A tryptophan on a β-strand, with a tyrosine and an isoleucine on a nearby strand, gave this site its aromatic, greasy character. The target was an aromatase/cyclase from Streptomycetaceae, possibly a single domain of it, and the binder was a 114-residue nanobody. All structures and outcomes here were predicted by a model, and none came from experiment.

Target sequence: MPSELHESGHEIKISAPAETVYRLLAEADDWPRVFPPSIYVDHLERGEREERIRIWATAGDTVKNWTSHRTLDPEQLRIRFRQEVSTPPVAAMGGAWHIEALPSGETLVRLDHDYRAVDADSLGWLDDVVDRNSPTQLGSLE

Starting nanobody: QVQLVESGGGLVQAGGSLRLSCAASGSTSGIRGTGWYRQAPGKQRELVAAIFKNGFTFYADSVKGRFTLSRDNAKNTVYLQMNSLKPEDTAVYYCNVMGDREYWGQGTQVTVSS

Computed backbone of the complex, before any changes:
């Protein structure tokens, strides 16, 4: 039986305009240049506000890929994402980027994840993976 | 469908060189990257090197500086130039083509004698 739903959130402040941060996250074609683990992004379907992308990235001594459905909201500076098909031990994985311009001129970027493991025994491992990878990805924005 | 032809394996003395080739045919427009994996007896298959359509390359630490990938787009062929070969490079080398799905070659034996 799939585990209970877990959620996590991580955030960072960036000395860059909110619209610039949004564009970096939204333009998945540029991810290999901006986010070093990313190698290649392929658009399987591309609409104005929704897209399906396949992402290849390094993971230790190997290369992995997955397909993500993304919903793009430039008015709210929000990008939602969800794995279309998850592979064990992941049963479901998704989340959102939230981008907010601060009065200081900085930008607050929050990355939220929600996920389930295929069973309760796998959930602790998945918690650990998310808690390591999310801050690393946010740090690449600096 | 993609068909793969691997070549270039064989027996070589330590310190020598070999060049592996992986030629793809069929529906090749969807190929995003090509990698070489190797598997020695009793060990797990490991990624050796990969080259992607956008120019990204990856090399395992054990082969950096000795192995070089190149691509001939006109022939849909990726080459792995293996220099300064060592006995520990002995393995079956597999071409892996990545796109809308993965395709694997049947493997070519590389044997490096001491």

Residues are numbered sequentially along each chain, not by an antibody scheme. At the start, the binder's CDR2 lay over the target's I39, Y40 and W56 and reached the strand and loop running from T58 to V63. From CDR1, R32 met the target's D42, while the CDR3 backbone hydrogen-bonded to the target's R54 and framework L47 rested on its T62 and V63. Each candidate carried mutations in the binder and was compared with the parent sequence, meaning the best design up to that point.

## Candidate 1: position 54

Once N54→M was made, the predicted interaction with the target was severely undermined. In the parent, this CDR2 asparagine hydrogen-bonded to the backbone of the target's I39 and lay against its Y40. With methionine, the model found no reliable placement for the nanobody. Methionine is longer and lacks an amide, so the likely cost was a polar anchor to the target's main chain.

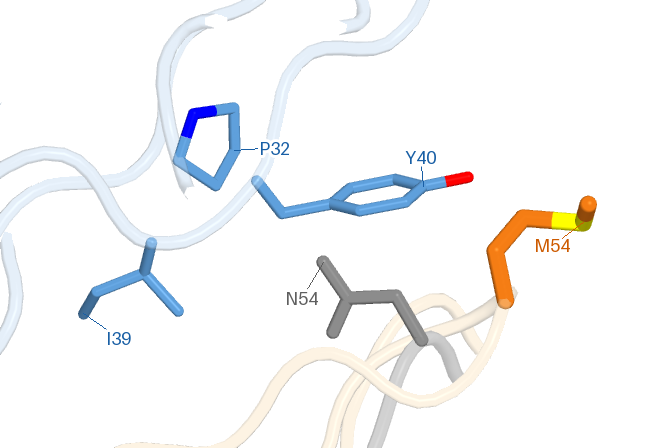
N54→M near the target's P32, I39 and Y40, with the old side chain in gray, the new one in orange and target residues in blue. Each close-up shows one of several predicted models, with close polar atoms joined by dashes; the description keeps to bonds found in a majority of the models.

## Candidate 2: positions 52 and 56

Predicted binding after F52→R/F56→P was much weaker. Both phenylalanines belonged to CDR2: F52 sat among the target's I39, Y40, W56 and V63, and F56 leaned on I39. No convincing complex emerged. Arginine would bring charge into a largely nonpolar patch, and proline could distort the loop, so either might have been responsible.

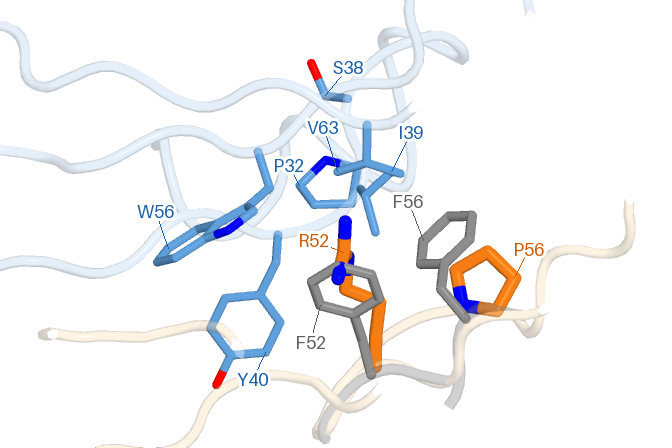
F52→R/F56→P laid onto the parent's pose, with the target's P32, I39, Y40, W56 and V63.

## Candidate 3: positions 58 and 99

Given F58→Y/G99→R, the candidate was expected to fall far short of the parent sequence in binding. F58 in CDR2 had rested against the target's T58 and D61, and G99 in CDR3 had made a backbone hydrogen bond to its R54. The new binding mode was too uncertain to read. An added hydroxyl and a large cation in place of glycine were both plausible liabilities, and this pair could not separate them.

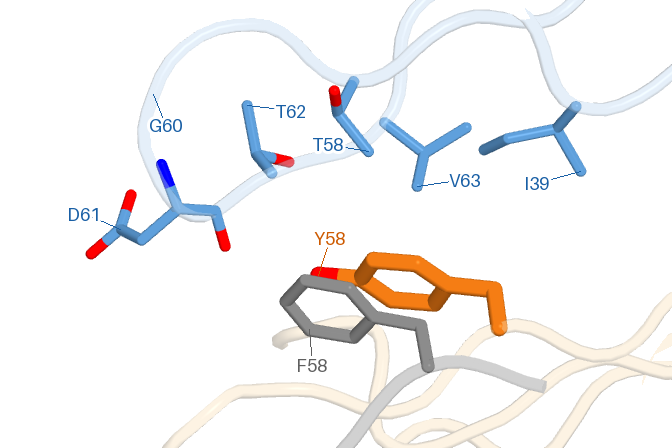
F58→Y beside the target's T58, D61, T62 and V63.

## Candidate 4: positions 32 and 53

As for R32→F/K53→G, the nanobody was predicted to bind more loosely. R32 had lain against the target's Y40, W56 and D42, forming a salt bridge with the last. Phenylalanine kept the aromatic contacts but lost D42. In CDR2, glycine gave up the contact that K53 had made with the target's Y40, and the binder's N54 also came away from that ring. Both the missing charge pair and the thinner cover over Y40 may have contributed.

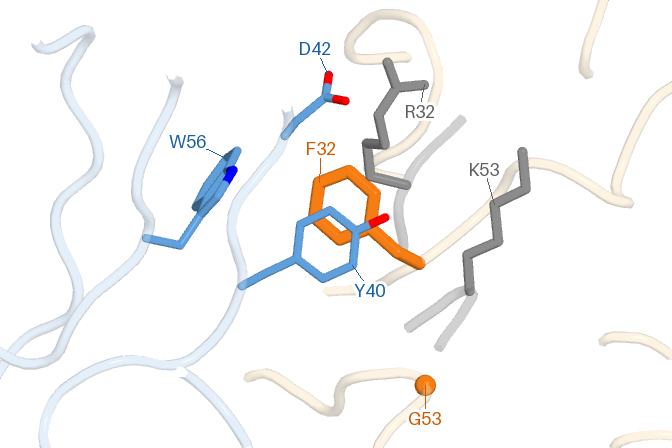
R32→F/K53→G with the target's Y40, D42 and W56.

## Candidate 5: positions 52 and 53

With F52→N/K53→R, computed binding came out far weaker than for the parent sequence, and the model could not settle on a pose. Arginine retained the charge and long stem of the lysine that had touched the target's Y40. Asparagine was the more drastic change, putting a small polar group where a ring had spanned the hydrophobic patch. That made it the likelier cause, though it was not tested alone.

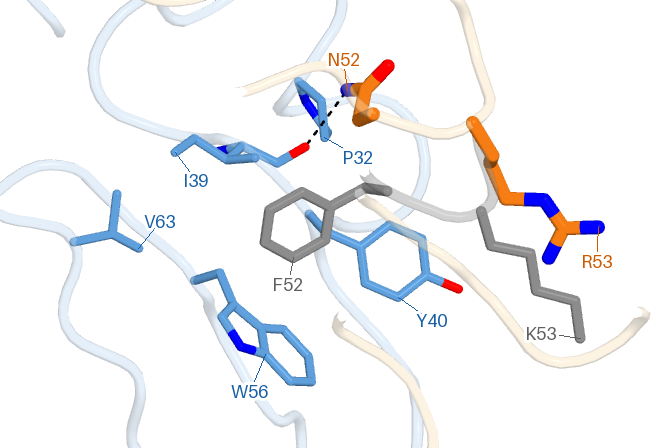
F52→N/K53→R near the target's I39, Y40, W56 and V63.

## Candidate 6: positions 52 and 99

Per the model, F52→D/G99→N probably impaired recognition of the target severely. No trustworthy arrangement remained. Aspartate is costly to strip of water, and the target residues around the binder's F52 offered no positive charge in return. Asparagine could in principle have kept the backbone bond from position 99 to the target's R54, but its own effect was unresolved.

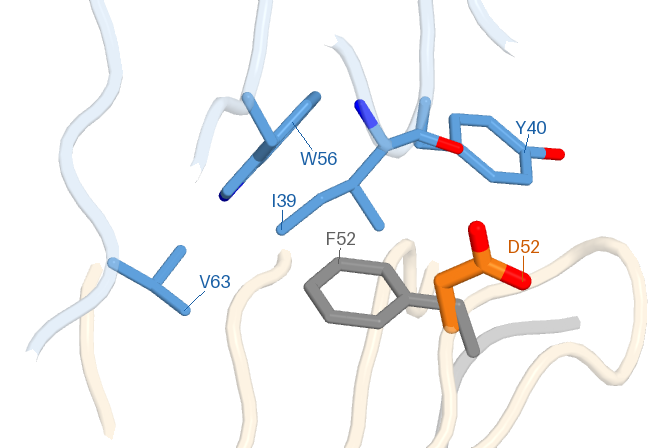
F52→D superimposed on the parent's pose, among the target's I39, Y40, W56 and V63.

## Candidate 7: positions 52 and 56

Once F52→L/F56→Y was introduced, the modelled interaction was badly undermined. Both mutations were chemically mild: leucine kept a nonpolar group facing the target's Y40 and W56, and tyrosine kept a ring available for its I39. Even so, the nanobody had no well-defined position, which suggested that at least one of these sites was particular about shape or polarity.

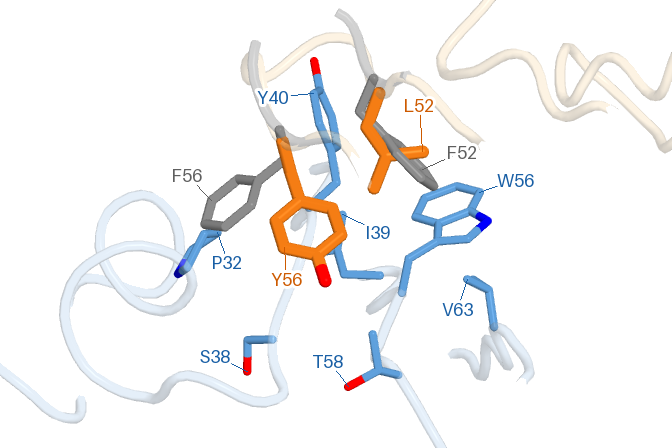
F52→L/F56→Y placed on the parent's pose, with the target's P32, I39, Y40 and W56.

## Candidate 8: positions 52 and 58

Binding after F52→L/F58→M was predicted to be far weaker. The rings that had met the target's W56 patch and its T58 and D61 both became aliphatic chains, and the docking became unreliable. Hydrophobic character alone was apparently insufficient. Sharing F52→L with the previous candidate cast suspicion on leucine without isolating it.

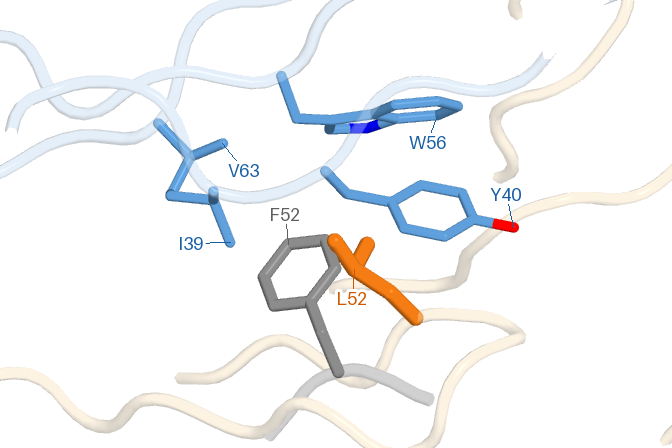
F52→L facing the target's I39, Y40, W56 and V63.

## Candidate 9: position 52

Given F52→V, the candidate was expected to bind much less well than the parent sequence. This single mutation was enough to leave the model without a credible complex. Valine is nonpolar but short and branched, and it probably could not reach across the target's I39, Y40, W56 and V63 as phenylalanine had.

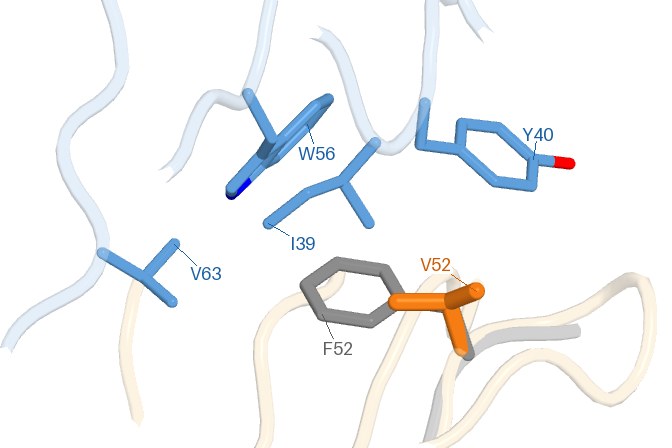
F52→V overlaid on the parent's pose, with the target's I39, Y40, W56 and V63.

## Candidate 10: positions 56 and 98

In the case of F56→D/M98→F, predicted binding was much looser. F56 had covered the target's I39, while M98 in CDR3 had only grazed its W56. The candidate gave no dependable structure. A carboxylate is a poor partner for isoleucine, and a rigid ring at 98 might have needed more room, but the blame could not be assigned.

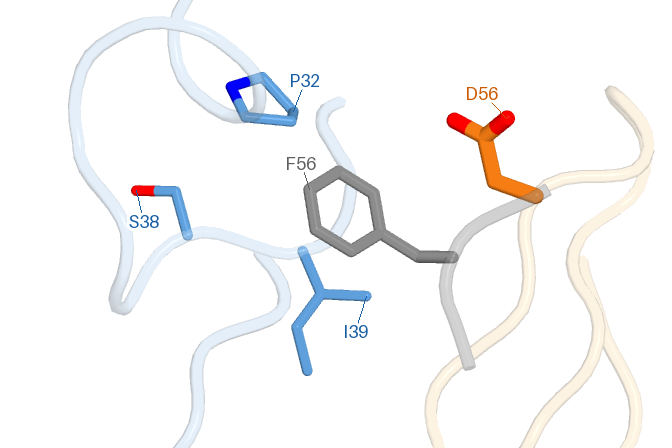
F56→D near the target's P32, S38 and I39.

## Candidate 11: position 99

With G99→R, predicted binding came out about equal to the parent's. The backbone hydrogen bond to the target's R54 disappeared, and the arginine only brushed that residue. In possible compensation, the binder's M98 settled against the target's W56, and its framework D61 gained contact and a backbone hydrogen bond with the target's own D61. The mutation was not kept, but its neutrality pointed to F58→Y as the likelier problem in candidate 3.

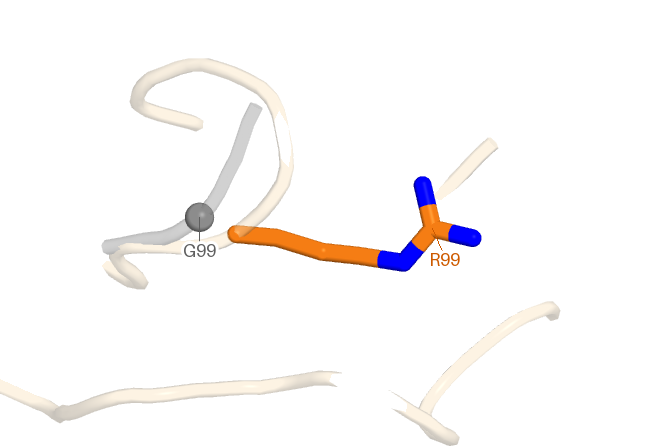
G99→R, with no target residue close enough to be drawn.

## Candidate 12: positions 52 and 58

According to the model, F52→Y/F58→Y probably weakened recognition greatly. Both rings were retained, each with an added hydroxyl, yet no clear binding mode survived. The hydroxyls may have crowded the target's W56 patch or its T58 and D61, or been buried without partners. F58→Y was already under suspicion, so tyrosine at 52 could not be judged separately.

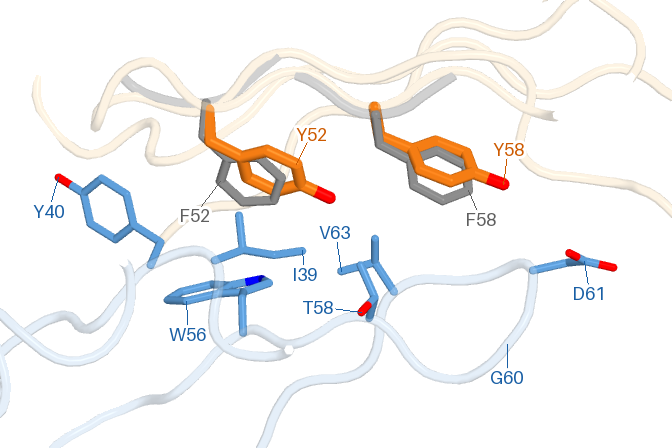
F52→Y/F58→Y laid onto the parent's pose, with the target's Y40, W56, T58 and D61.

## Candidate 13: positions 53 and 56

Once K53→D/F56→D was made, the predicted interaction was weakened. The binder's D53 hydrogen-bonded to the target's Y40, while D56 barely reached P32 and I39, and F58 picked up contact with I39. Elsewhere, the binder's R32 left the target's Y40, N54 lost its bond to the I39 backbone, and D100 lost its bond to R54. One new polar contact apparently did not repay this wider loosening. Still, a pose persisted with F56→D, so that mutation did not always abolish one.

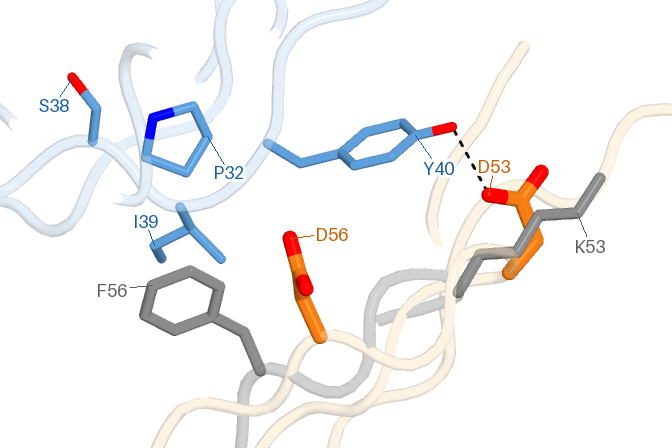
K53→D/F56→D with the target's P32, S38, I39 and Y40.

## Candidate 14: position 52

Modelled binding after F52→L was much weaker. Leucine alone left the complex unresolved, which was enough to account for candidates 7 and 8 and left their other mutations unjudged. As with valine, the inference was that the target's I39, Y40 and W56 needed the broad, flat face of phenylalanine.

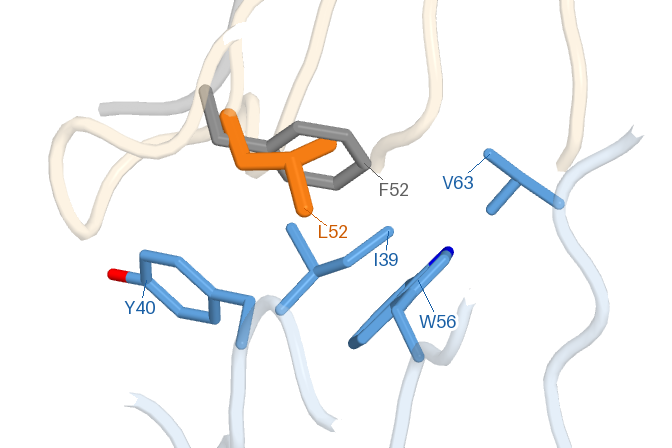
F52→L set on the parent's pose, among the target's I39, Y40, W56 and V63.

## Candidate 15: position 56

Given F56→R, the candidate was expected to surpass the parent sequence in binding. Phenylalanine had touched only the target's I39. Arginine kept that contact, extended to the helical P32 and hydrogen-bonded to its backbone. A long stem with a donor at its tip seemed to suit this edge of the site, whereas the shorter aspartate could not donate to a carbonyl. The binder's D61 also gained contact and a backbone bond with the target's D61, while D100 lost its bond to the target's R54. This candidate became the parent sequence.

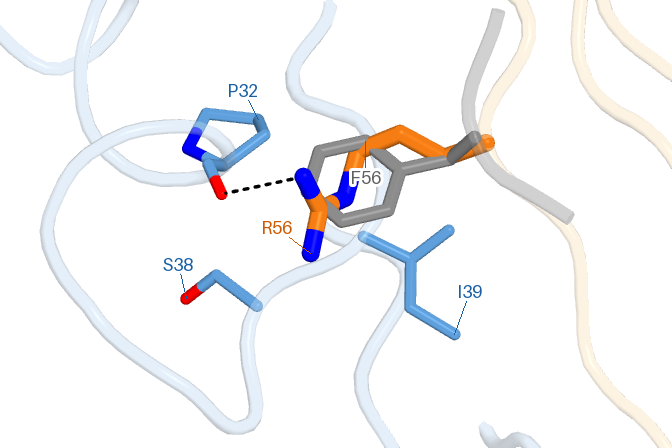
F56→R beside the target's P32, S38 and I39.

## Candidate 16: positions 98 and 100

As for M98→F/D100→L, the nanobody was predicted to bind more tightly. In the new parent, the binder's M98 already lay against the target's W56, and phenylalanine kept that contact, perhaps with a better ring-to-ring fit. D100 had only skimmed the target's R54, and leucine instead lightly touched its D42 and L44. Removing an acid near D42 may have helped, but these modest contact changes did not clearly explain the gain, and neither mutation could be credited alone. Both were carried forward, despite the poor showing of M98→F alongside F56→D earlier.

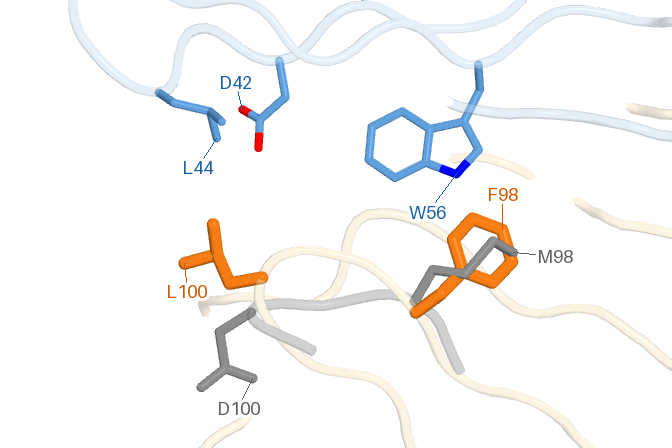
M98→F/D100→L with the target's D42, L44 and W56.

## Candidate 17: positions 52 and 54

With F52→L/N54→Y, predicted binding came out far below that of the parent sequence. The mutations removed the ring that met the target's I39, Y40 and W56 and the amide that bonded to the I39 backbone. The model could no longer place the nanobody with confidence. Each position had already been sensitive to a single change, and the improved parent did not tolerate losing both.

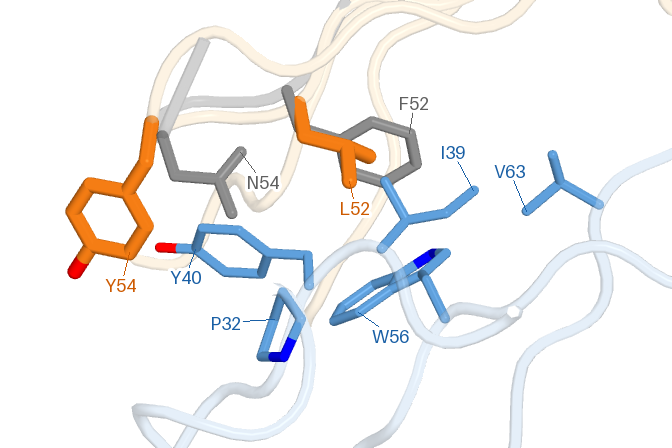
F52→L/N54→Y superimposed on the parent's pose, near the target's I39, Y40 and W56.

## Candidate 18: position 32

Per the model, R32→F probably impaired recognition severely. The ring still touched the target's Y40, D42 and W56, but the salt bridge to D42 was gone, as was the backbone bond from the binder's G99 to the target's R54. Packing alone apparently could not replace the charge pair. The drop was larger than in candidate 4, which had a different parent and a second mutation, and the contacts did not fully explain that difference.

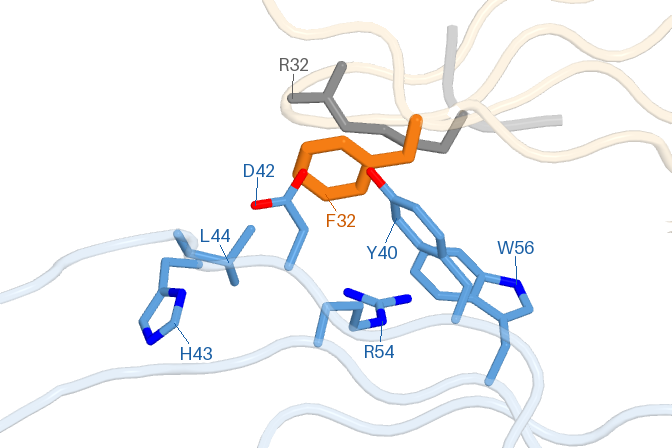
R32→F with the target's Y40, D42, R54 and W56.

## The resulting design

The best design was candidate 16, carrying F56→R/M98→F/D100→L. It had a confidently modelled interface and was predicted to bind far better than the starting nanobody.

Final sequence: QVQLVESGGGLVQAGGSLRLSCAASGSTSGIRGTGWYRQAPGKQRELVAAIFKNGRTFYADSVKGRFTLSRDNAKNTVYLQMNSLKPEDTAVYYCNVFGLREYWGQGTQVTVSS

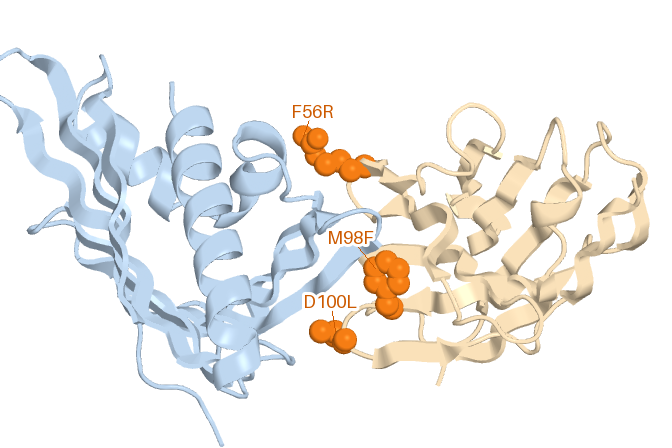
The whole final complex, with the target in pale blue, the binder in pale orange and side chains that differ from the start as orange spheres.

The predictions favored a binder with an aromatic center and well-placed polar anchors. Its F52 covered the target's I39, Y40 and W56, and every candidate that replaced it fared far worse. The binder's R32 supplied a positive charge for the target's D42, and N54 offered a small amide to the I39 backbone. At position 56, arginine was preferred for its apparent ability to lie along the target's I39 and bond to the P32 backbone.

Around that center, the predictions favored F98 against the target's W56, together with L100. Keeping K53 on the target's Y40 and F58 along its T58 to V63 stretch also looked prudent, although neither was mutated alone. Position 99 tolerated arginine without predicted gain. The changes to avoid were smaller or aliphatic side chains at 52, loss of the charge at 32 and bulky replacements at 54, with weaker evidence against tyrosine at 58 and aspartate at 56.